# An antibody Fv against a Micromonosporaceae ABM domain

An arginine stood out on one helix of this site, its long side chain offering both a positive charge and a greasy stem. It belonged to the target, an ABM domain-containing protein from Micromonosporaceae. All structures and outcomes here were computed, so every change in binding is a model's prediction, not a measurement.

Target sequence: MLTLINEFTVTGDVDEFLAVLEDFNKYMSTQPGSGGYRLLRSTRRPGVFVELADWESAEAHQAAVRSEGFLPLVARLRPLVEKSVPDLYETLRVEETVAG

Starting Fv: VH: EVQLVESGGGLIQPGGSLRLSCSASEFTFSNYLMTWVRQAPGKGLEWVSIIGKDGSSDYADSVKGRFSISRDDSRNTLYLQMNSLRAEDTAVYYCARDQPPKKPGSIELILDIWGQGTMVTVSS VL: QSALTQPPSASGSPGQSVTISCTGTRSFNIGNNDVSWYQQHPGKAPKLIISETNKRPSGVPARFSGSKSGNRASLTVSGLQTEDEADYYCSSNDYLGFIPVFGTGTKVTVL

The predicted pose of the binder on its target:
């Protein structure tokens, strides 16, 4: 399981960004190897968001990016954000706190 | 041999329209994403537009709303409709084929085959 | 301004090596993205000579090699020949890693 990390700096309408990103994430969640996502908002930098999306493999992510539904969604999202270059990460360590 | 051949360039006044064509041969055109890239005289390469296998498309901000990319898979032909032309649109226009990368996980757009280009001059 | 910066020119004598850099700017970090290199002779179309940072397409001479470290990619032409005199452009992806961005270009002169 890999995690895609994508930082967005929104330059357009934030509500429109969130709506478009929801459509984007729904589409990507249907792709083989998708493991779900979390969307985070920066507490200190206005208009900055981070998406964490899980993928079973780099090949699964590559196939999703080249799928027919990807380009139209990117075209809707791109004008709302500054340039962004996402990356895939391996999880090296996870530590969970046992609830009492 | 795999080839791309552009046509339809020429001299046009500002505000005019031109339609460029890119004829593909010796490969299965419908399997590839296709692009337009332009080069102003004495300048570098600038991405213009991309079209997917299903006809979905995206454009550089400088041409969005004025240019329209399309494809006819039955004729192995890529098109660029250019409207409301401006002097800054003066360039050689190349069509190019996207070759998907072989490296696992790469999302690079690799332009492995280019046409020879067609010159568009927008001059008052 | 371009998101990828290259030196405007480089030169070498036949048989020497020339290395061309391609550096991301403040607004664009190459990062883990792959880089392609294109060769363009005067009046001709660009030709792909390196893809996936260091892969040579079939028919490209072994004297062309590519590498990347951090926010900088490099093209090296070893054993320089007169036909290597051309403009060279790097390219990497932009906007969610999908839209190509080209470098400013480097004119290589063979002395």

Heavy and light chain residues are prefixed H: and L:, and target residues have no prefix. Numbering runs sequentially along each chain rather than following an antibody scheme.

That arginine, Arg78, began in salt bridges with H:Asp58 and H:Asp61. CDR-H3 lay along the helical stretch from Glu59 to Arg66, while the light chain reached the strand carrying Lys83, Val85 and Asp87. Each round modified the running best, initially this Fv.

## Round 1

Where H:Ile50 to Arg and H:Leu109 to Ser were made, predicted affinity fell steeply. H:Ile50, in CDR-H2, had packed against Leu71, and H:Leu109, in CDR-H3, had grazed Arg66. The variant could not be placed confidently on the target. A charge beside Leu71 may have been unwelcome, but the two changes could not be separated.

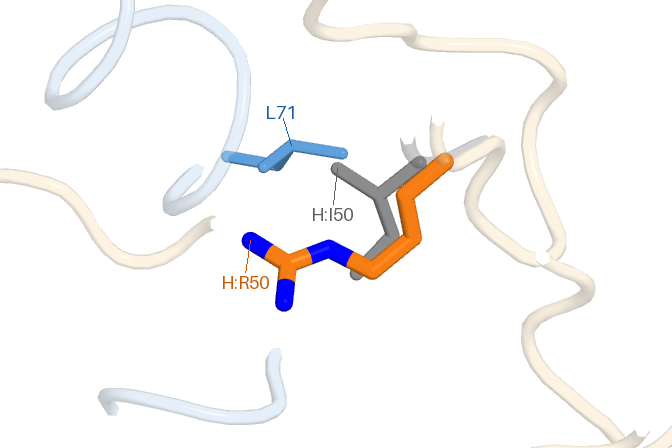
H:Ile50 to Arg beside Leu71, with the old side chain gray, the new one orange and target residues blue. Dashes in these pictures mark polar contacts in a single prediction; a bond that most other predictions lack is treated as absent in the text.

## Round 2

Relative to the running best, H:Asp58 to Gln was predicted to bind worse. This CDR-H2 aspartate had rested on Ala75 and paired with Arg78. Glutamine kept Ala75 and reached Leu71, but the salt bridge disappeared, as did H:Ile50's contact with Leu71. A neutral amide was probably a poor substitute for the carboxylate.

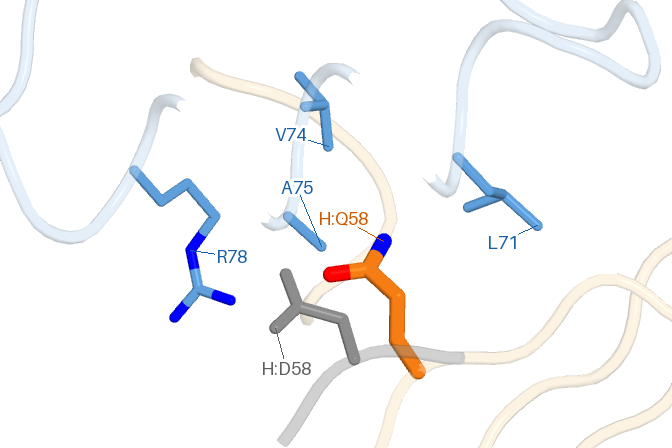
H:Asp58 to Gln with Leu71, Val74, Ala75 and Arg78.

## Round 3

When introduced into this binder, H:Tyr59 to Phe had essentially no effect on predicted binding. This CDR-H2 residue hydrogen-bonded to Arg78 through the backbone, and phenylalanine did likewise, so the hydroxyl seemed dispensable. The running best kept its tyrosine.

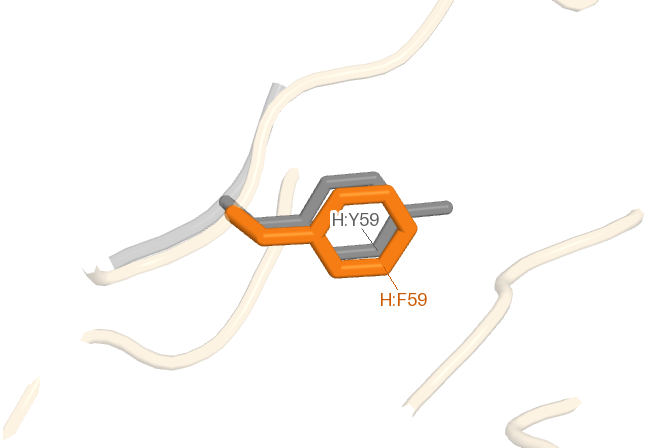
H:Tyr59 to Phe, with no target residue close enough to draw.

## Round 4

The complex bearing H:Gly52 to Phe and H:Pro104 to Asn was predicted to be far looser than with the running best. The CDR-H2 glycine had just brushed Leu71, and the CDR-H3 proline had lain against Glu59. No reliable pose emerged. Crowding from the new ring or a floppier CDR-H3 could have been responsible.

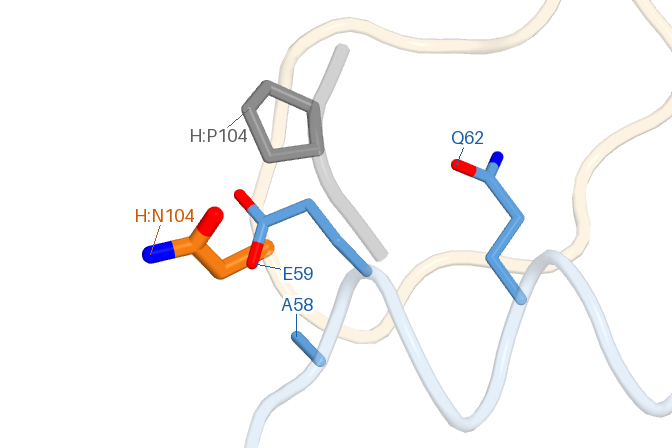
H:Pro104 to Asn with Ala58, Glu59 and Gln62.

## Round 5

Where H:Ile107 to Leu and L:Gly97 to Phe were made, predicted affinity climbed, and this variant became the running best. In CDR-H3, isoleucine had packed on Val65 alone, whereas leucine also reached His61 and Gln62. In CDR-L3, glycine had made no steady contact, whereas phenylalanine lay against Arg78, a natural partner for an aromatic ring.

L:Ile99 also met Arg78, and H:Gly105 gained a backbone hydrogen bond to Gln62, though L:Asp94 left Lys83. Both changes added packing, so neither could take sole credit.

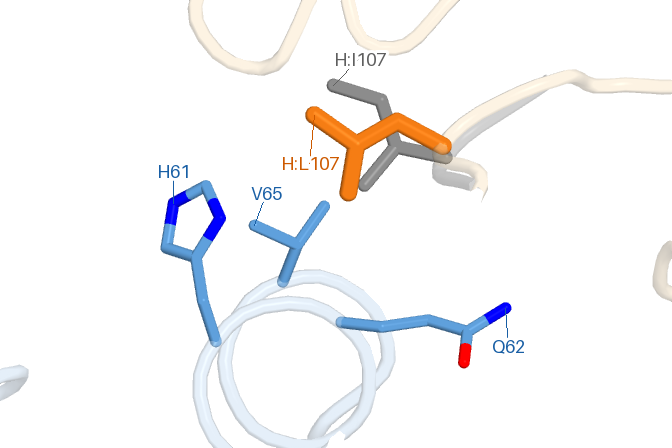
H:Ile107 to Leu with His61, Gln62 and Val65.

## Round 6

Relative to the running best, the variant with H:Asp58 to Tyr and L:Tyr95 to Gly was predicted to bind far worse. L:Tyr95, in CDR-L3, had nestled between strands and helices, against Leu4, Asn6, Phe24, His61, Val65, Phe70 and Pro86, with hydrogen bonds to Asn6 and Glu51. Glycine merely skimmed Ser84 and Pro86. H:Tyr58 packed on Ala75 and Arg78 but could form no salt bridge. Either the vacated pocket or the missing charge could have been costly.

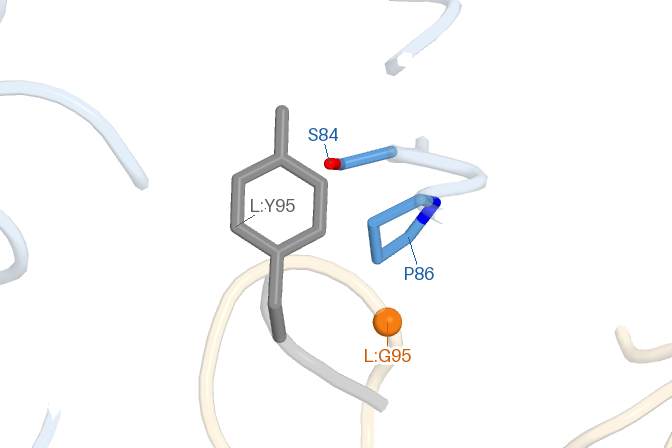
L:Tyr95 to Gly with Ser84 and Pro86, the old binder laid onto the new pose.

## Round 7

When introduced into this binder, H:Ser106 to Ala impaired predicted binding. The backbone hydrogen bond from this CDR-H3 position to Gln62 survived, so the contacts did not explain the loss. The serine hydroxyl may have helped shape the loop.

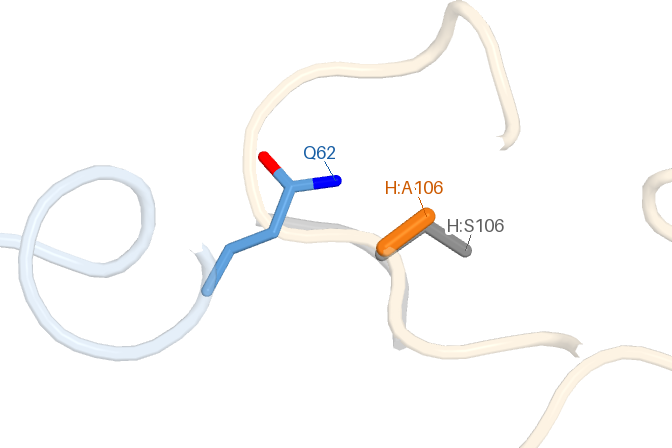
H:Ser106 to Ala beside Gln62.

## Round 8

The complex bearing H:Lys103 to Trp was predicted to be looser than with the running best. Both side chains only grazed Gln62, so the indole found no real surface to cover. L:Phe97 picked up Leu77, but H:Gly105 lost its hydrogen bond to Gln62, suggesting that the bulk had disturbed CDR-H3.

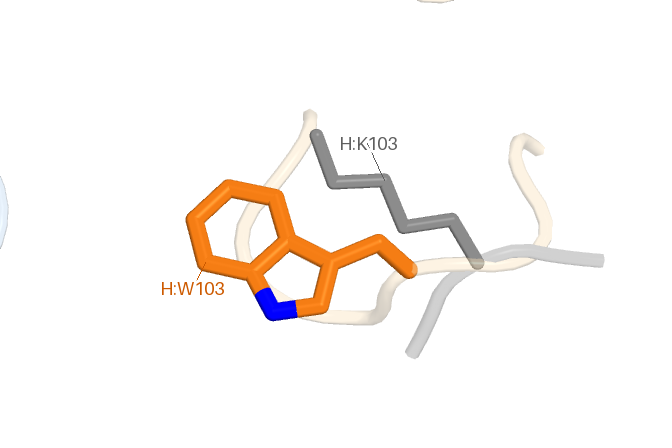
H:Lys103 to Trp, with no target residue near enough to show.

## Round 9

Where H:Leu107 to Thr and L:Asp94 to Pro were made, predicted affinity slipped. The shorter threonine held Val65 but gave up His61 and Gln62. In CDR-L3, aspartate had packed on Pro86, while proline found no steady partner. L:Tyr95 gained a hydrogen bond to His61 but left Val65, and the H:Gly105 bond to Gln62 went too. Thinner packing at either position could have been the cause.

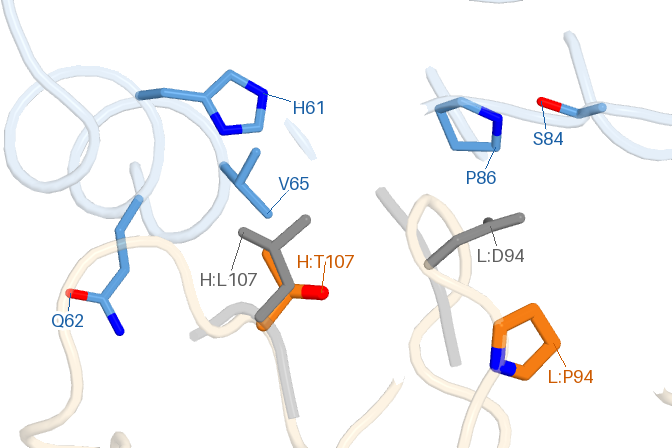
H:Leu107 to Thr and L:Asp94 to Pro with His61, Gln62, Val65, Ser84 and Pro86.

## Round 10

Relative to the running best, the variant with H:Ile50 to Thr and H:Gly105 to Leu was predicted to bind far worse. It yielded no trustworthy pose. Threonine offered Leu71 less hydrophobic surface, and leucine may have restricted the backbone where glycine had bonded to Gln62. As in round 1, the effect of replacing H:Ile50 was confounded by a second change.

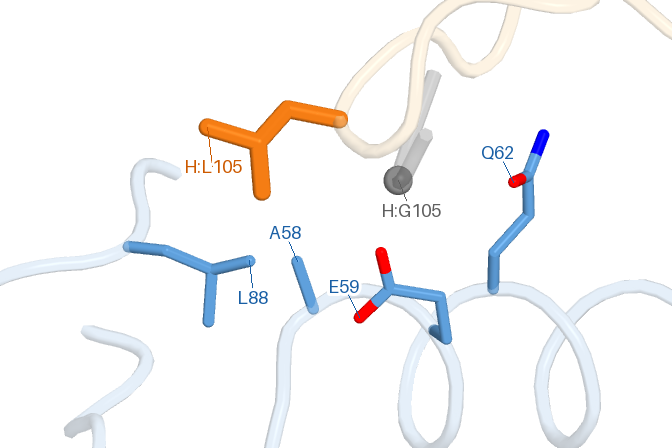
H:Gly105 to Leu with Ala58, Glu59, Gln62 and Leu88.

## Round 11

When introduced together, H:Pro101 to His and L:Leu96 to Met severely impaired predicted binding. The CDR-H3 proline had only lightly touched Gln62 and Arg66, while the CDR-L3 leucine had sat among Phe8, Val74, Leu77 and Ser84. The model could not settle on a pose. Both replacements were more flexible, which may have mattered for loop shape or fit.

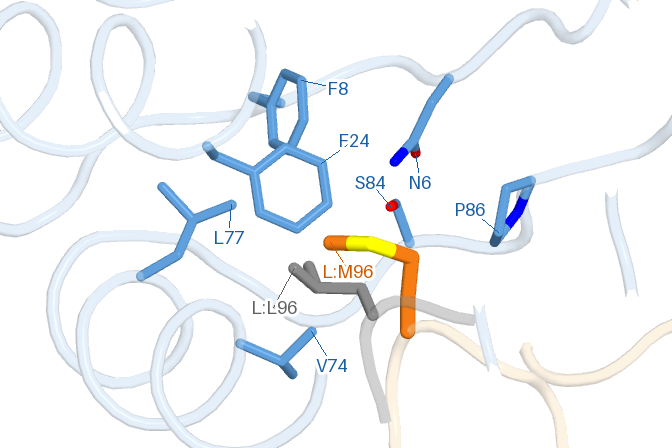
L:Leu96 to Met with Asn6, Phe8, Phe24, Val74, Leu77, Ser84 and Pro86.

## Round 12

The complex bearing H:Leu33 to Phe and H:Glu108 to Leu was predicted to be looser than with the running best. H:Phe33, in CDR-H1, grazed Arg66 just as leucine had, and H:Leu108, in CDR-H3, preserved the backbone hydrogen bond to Arg66. However, H:Gly105 again lost Gln62. Removing a negative charge near Arg66 might also have hurt, though the contacts did not establish this.

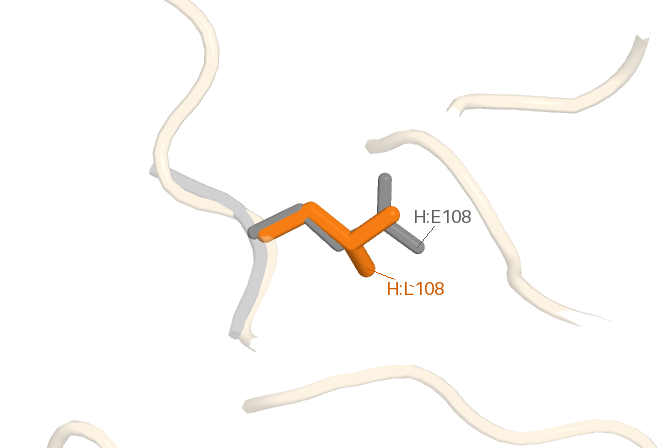
H:Glu108 to Leu, with no target residue within drawing range.

## Round 13

Where H:Pro100 to Trp was made, predicted affinity dropped sharply. This CDR-H3 proline had packed on Arg66. Tryptophan covered Gln62 as well, but H:Glu108 lost its backbone bond to Arg66, H:Lys102 came near that like charge, and L:Tyr95 lost His61 and Val65. The large ring apparently gained surface by disrupting better interactions.

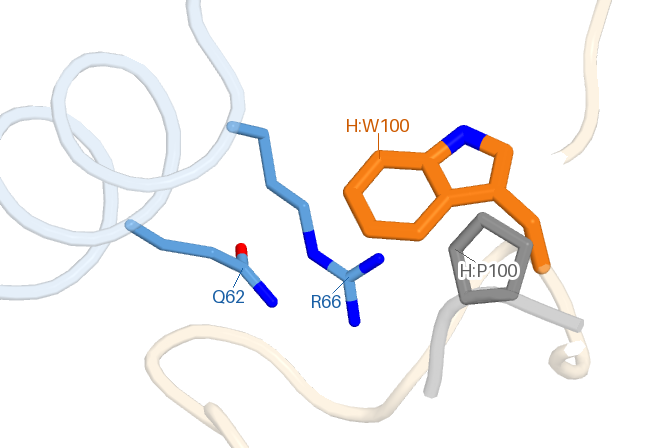
H:Pro100 to Trp with Gln62 and Arg66.

## Round 14

Relative to the running best, L:Arg26 to Tyr was predicted to bind far better, and it was carried forward. The CDR-L1 arginine had made only glancing contact with Lys83, another positive residue. Tyrosine packed on both Glu82 and Lys83 and hydrogen-bonded to Glu82. A neutral ring with a polar tip probably suited these long, charged side chains. Meanwhile, L:Leu96 traded Phe8 for Arg78, which L:Ile99 released.

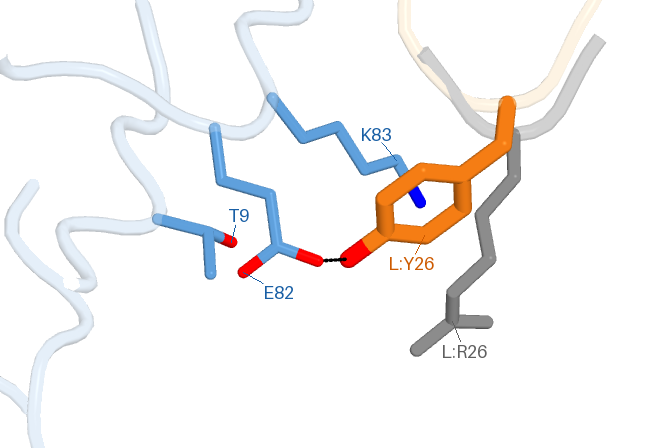
L:Arg26 to Tyr with Thr9, Glu82 and Lys83.

## Round 15

When introduced alone, H:Asp58 to Tyr severely impaired predicted binding. Tyrosine again packed on Ala75 and Arg78 without the salt bridge. L:Asp94 paired with Arg78 instead, but left Pro86, while L:Tyr26 lost its packing on Glu82 and L:Tyr95 lost Leu4. Together with round 2, this suggested that the acid was needed at this particular position. It also meant that round 6 could not be blamed on L:Tyr95 to Gly alone.

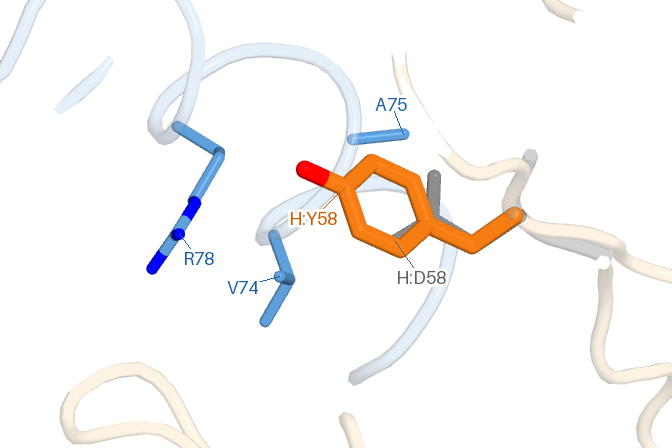
H:Asp58 to Tyr with Val74, Ala75 and Arg78.

## Round 16

The complex bearing H:Pro101 to Ser and L:Asn32 to Arg was predicted to be far looser than with the running best. Serine gained a backbone hydrogen bond to Gln62. In CDR-L1, asparagine had hydrogen-bonded to Asp87. Arginine instead packed on Val85 and Asp87 and bonded to the Pro86 backbone, without forming a salt bridge. L:Tyr26 lost its packing on Glu82, and L:Leu96 exchanged Arg78 for Val74. These shifts hardly explained so large a drop, though losing the proline's rigidity may have contributed.

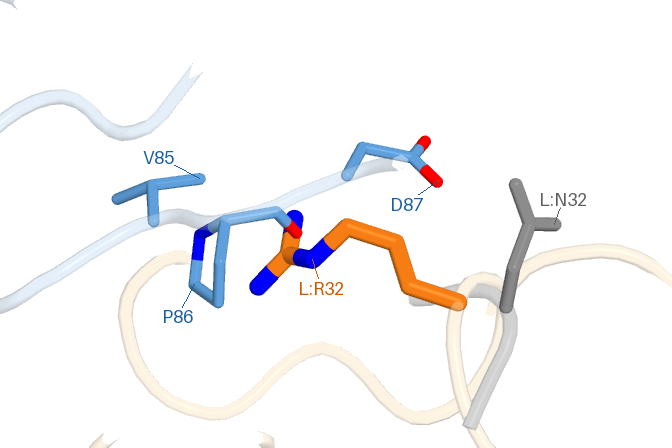
L:Asn32 to Arg with Val85, Pro86 and Asp87.

## Round 17

Where L:Phe97 to Trp was made, predicted affinity slipped. Tryptophan kept Arg78 and added Ser84, while L:Leu96 moved from Arg78 back to Phe8 and L:Ile99 returned to Arg78. The bigger ring may have pushed CDR-L3 into a less favorable arrangement.

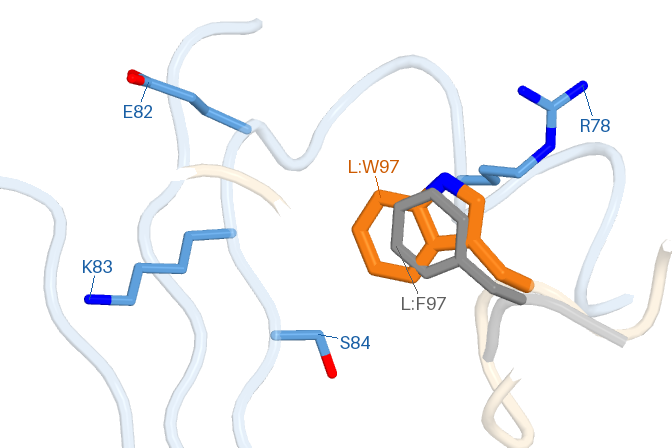
L:Phe97 to Trp with Arg78, Glu82, Lys83 and Ser84.

## What this target wants

The best design came from round 14 and carried H:Ile107 to Leu, L:Gly97 to Phe and L:Arg26 to Tyr. Its interface was confidently modelled, and it was predicted to bind far better than the starting Fv.

Final Fv: VH: EVQLVESGGGLIQPGGSLRLSCSASEFTFSNYLMTWVRQAPGKGLEWVSIIGKDGSSDYADSVKGRFSISRDDSRNTLYLQMNSLRAEDTAVYYCARDQPPKKPGSLELILDIWGQGTMVTVSS VL: QSALTQPPSASGSPGQSVTISCTGTYSFNIGNNDVSWYQQHPGKAPKLIISETNKRPSGVPARFSGSKSGNRASLTVSGLQTEDEADYYCSSNDYLFFIPVFGTGTKVTVL

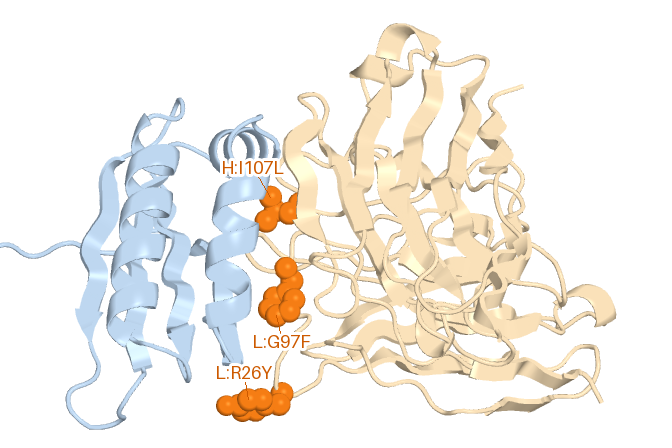
The final complex, with the target pale blue, the binder pale orange and side chains that differ from the start as orange spheres.

The predictions favored an acid at H:58 to pair with Arg78, and phenylalanine rather than tryptophan at L:97 to pack against it. The clearest single gain was tyrosine at L:26, lying on Glu82 and Lys83. The final interface also used L:Tyr95 in the pocket between strands and helices, flanked by hydrophobic L:Leu96 and L:Phe98, with L:Asn32 bonded to Asp87, although none of these was tested alone.

Along the helix bearing Gln62, Val65 and Arg66, the predictions favored keeping CDR-H3's shape: proline at H:100, serine at H:106, backbone hydrogen bonds intact and, on paired evidence only, leucine at H:107. H:Asp98 supplied a salt bridge to Arg66.

The changes to avoid, by these predictions, were neutralizing H:Asp58 and placing tryptophan at H:100 or H:103. Replacing H:Ile50, the other CDR-H3 prolines or H:Gly105 also looked risky, though each was changed only in combination. Extra contact tended to be a poor bargain when it displaced an existing salt bridge or hydrogen bond.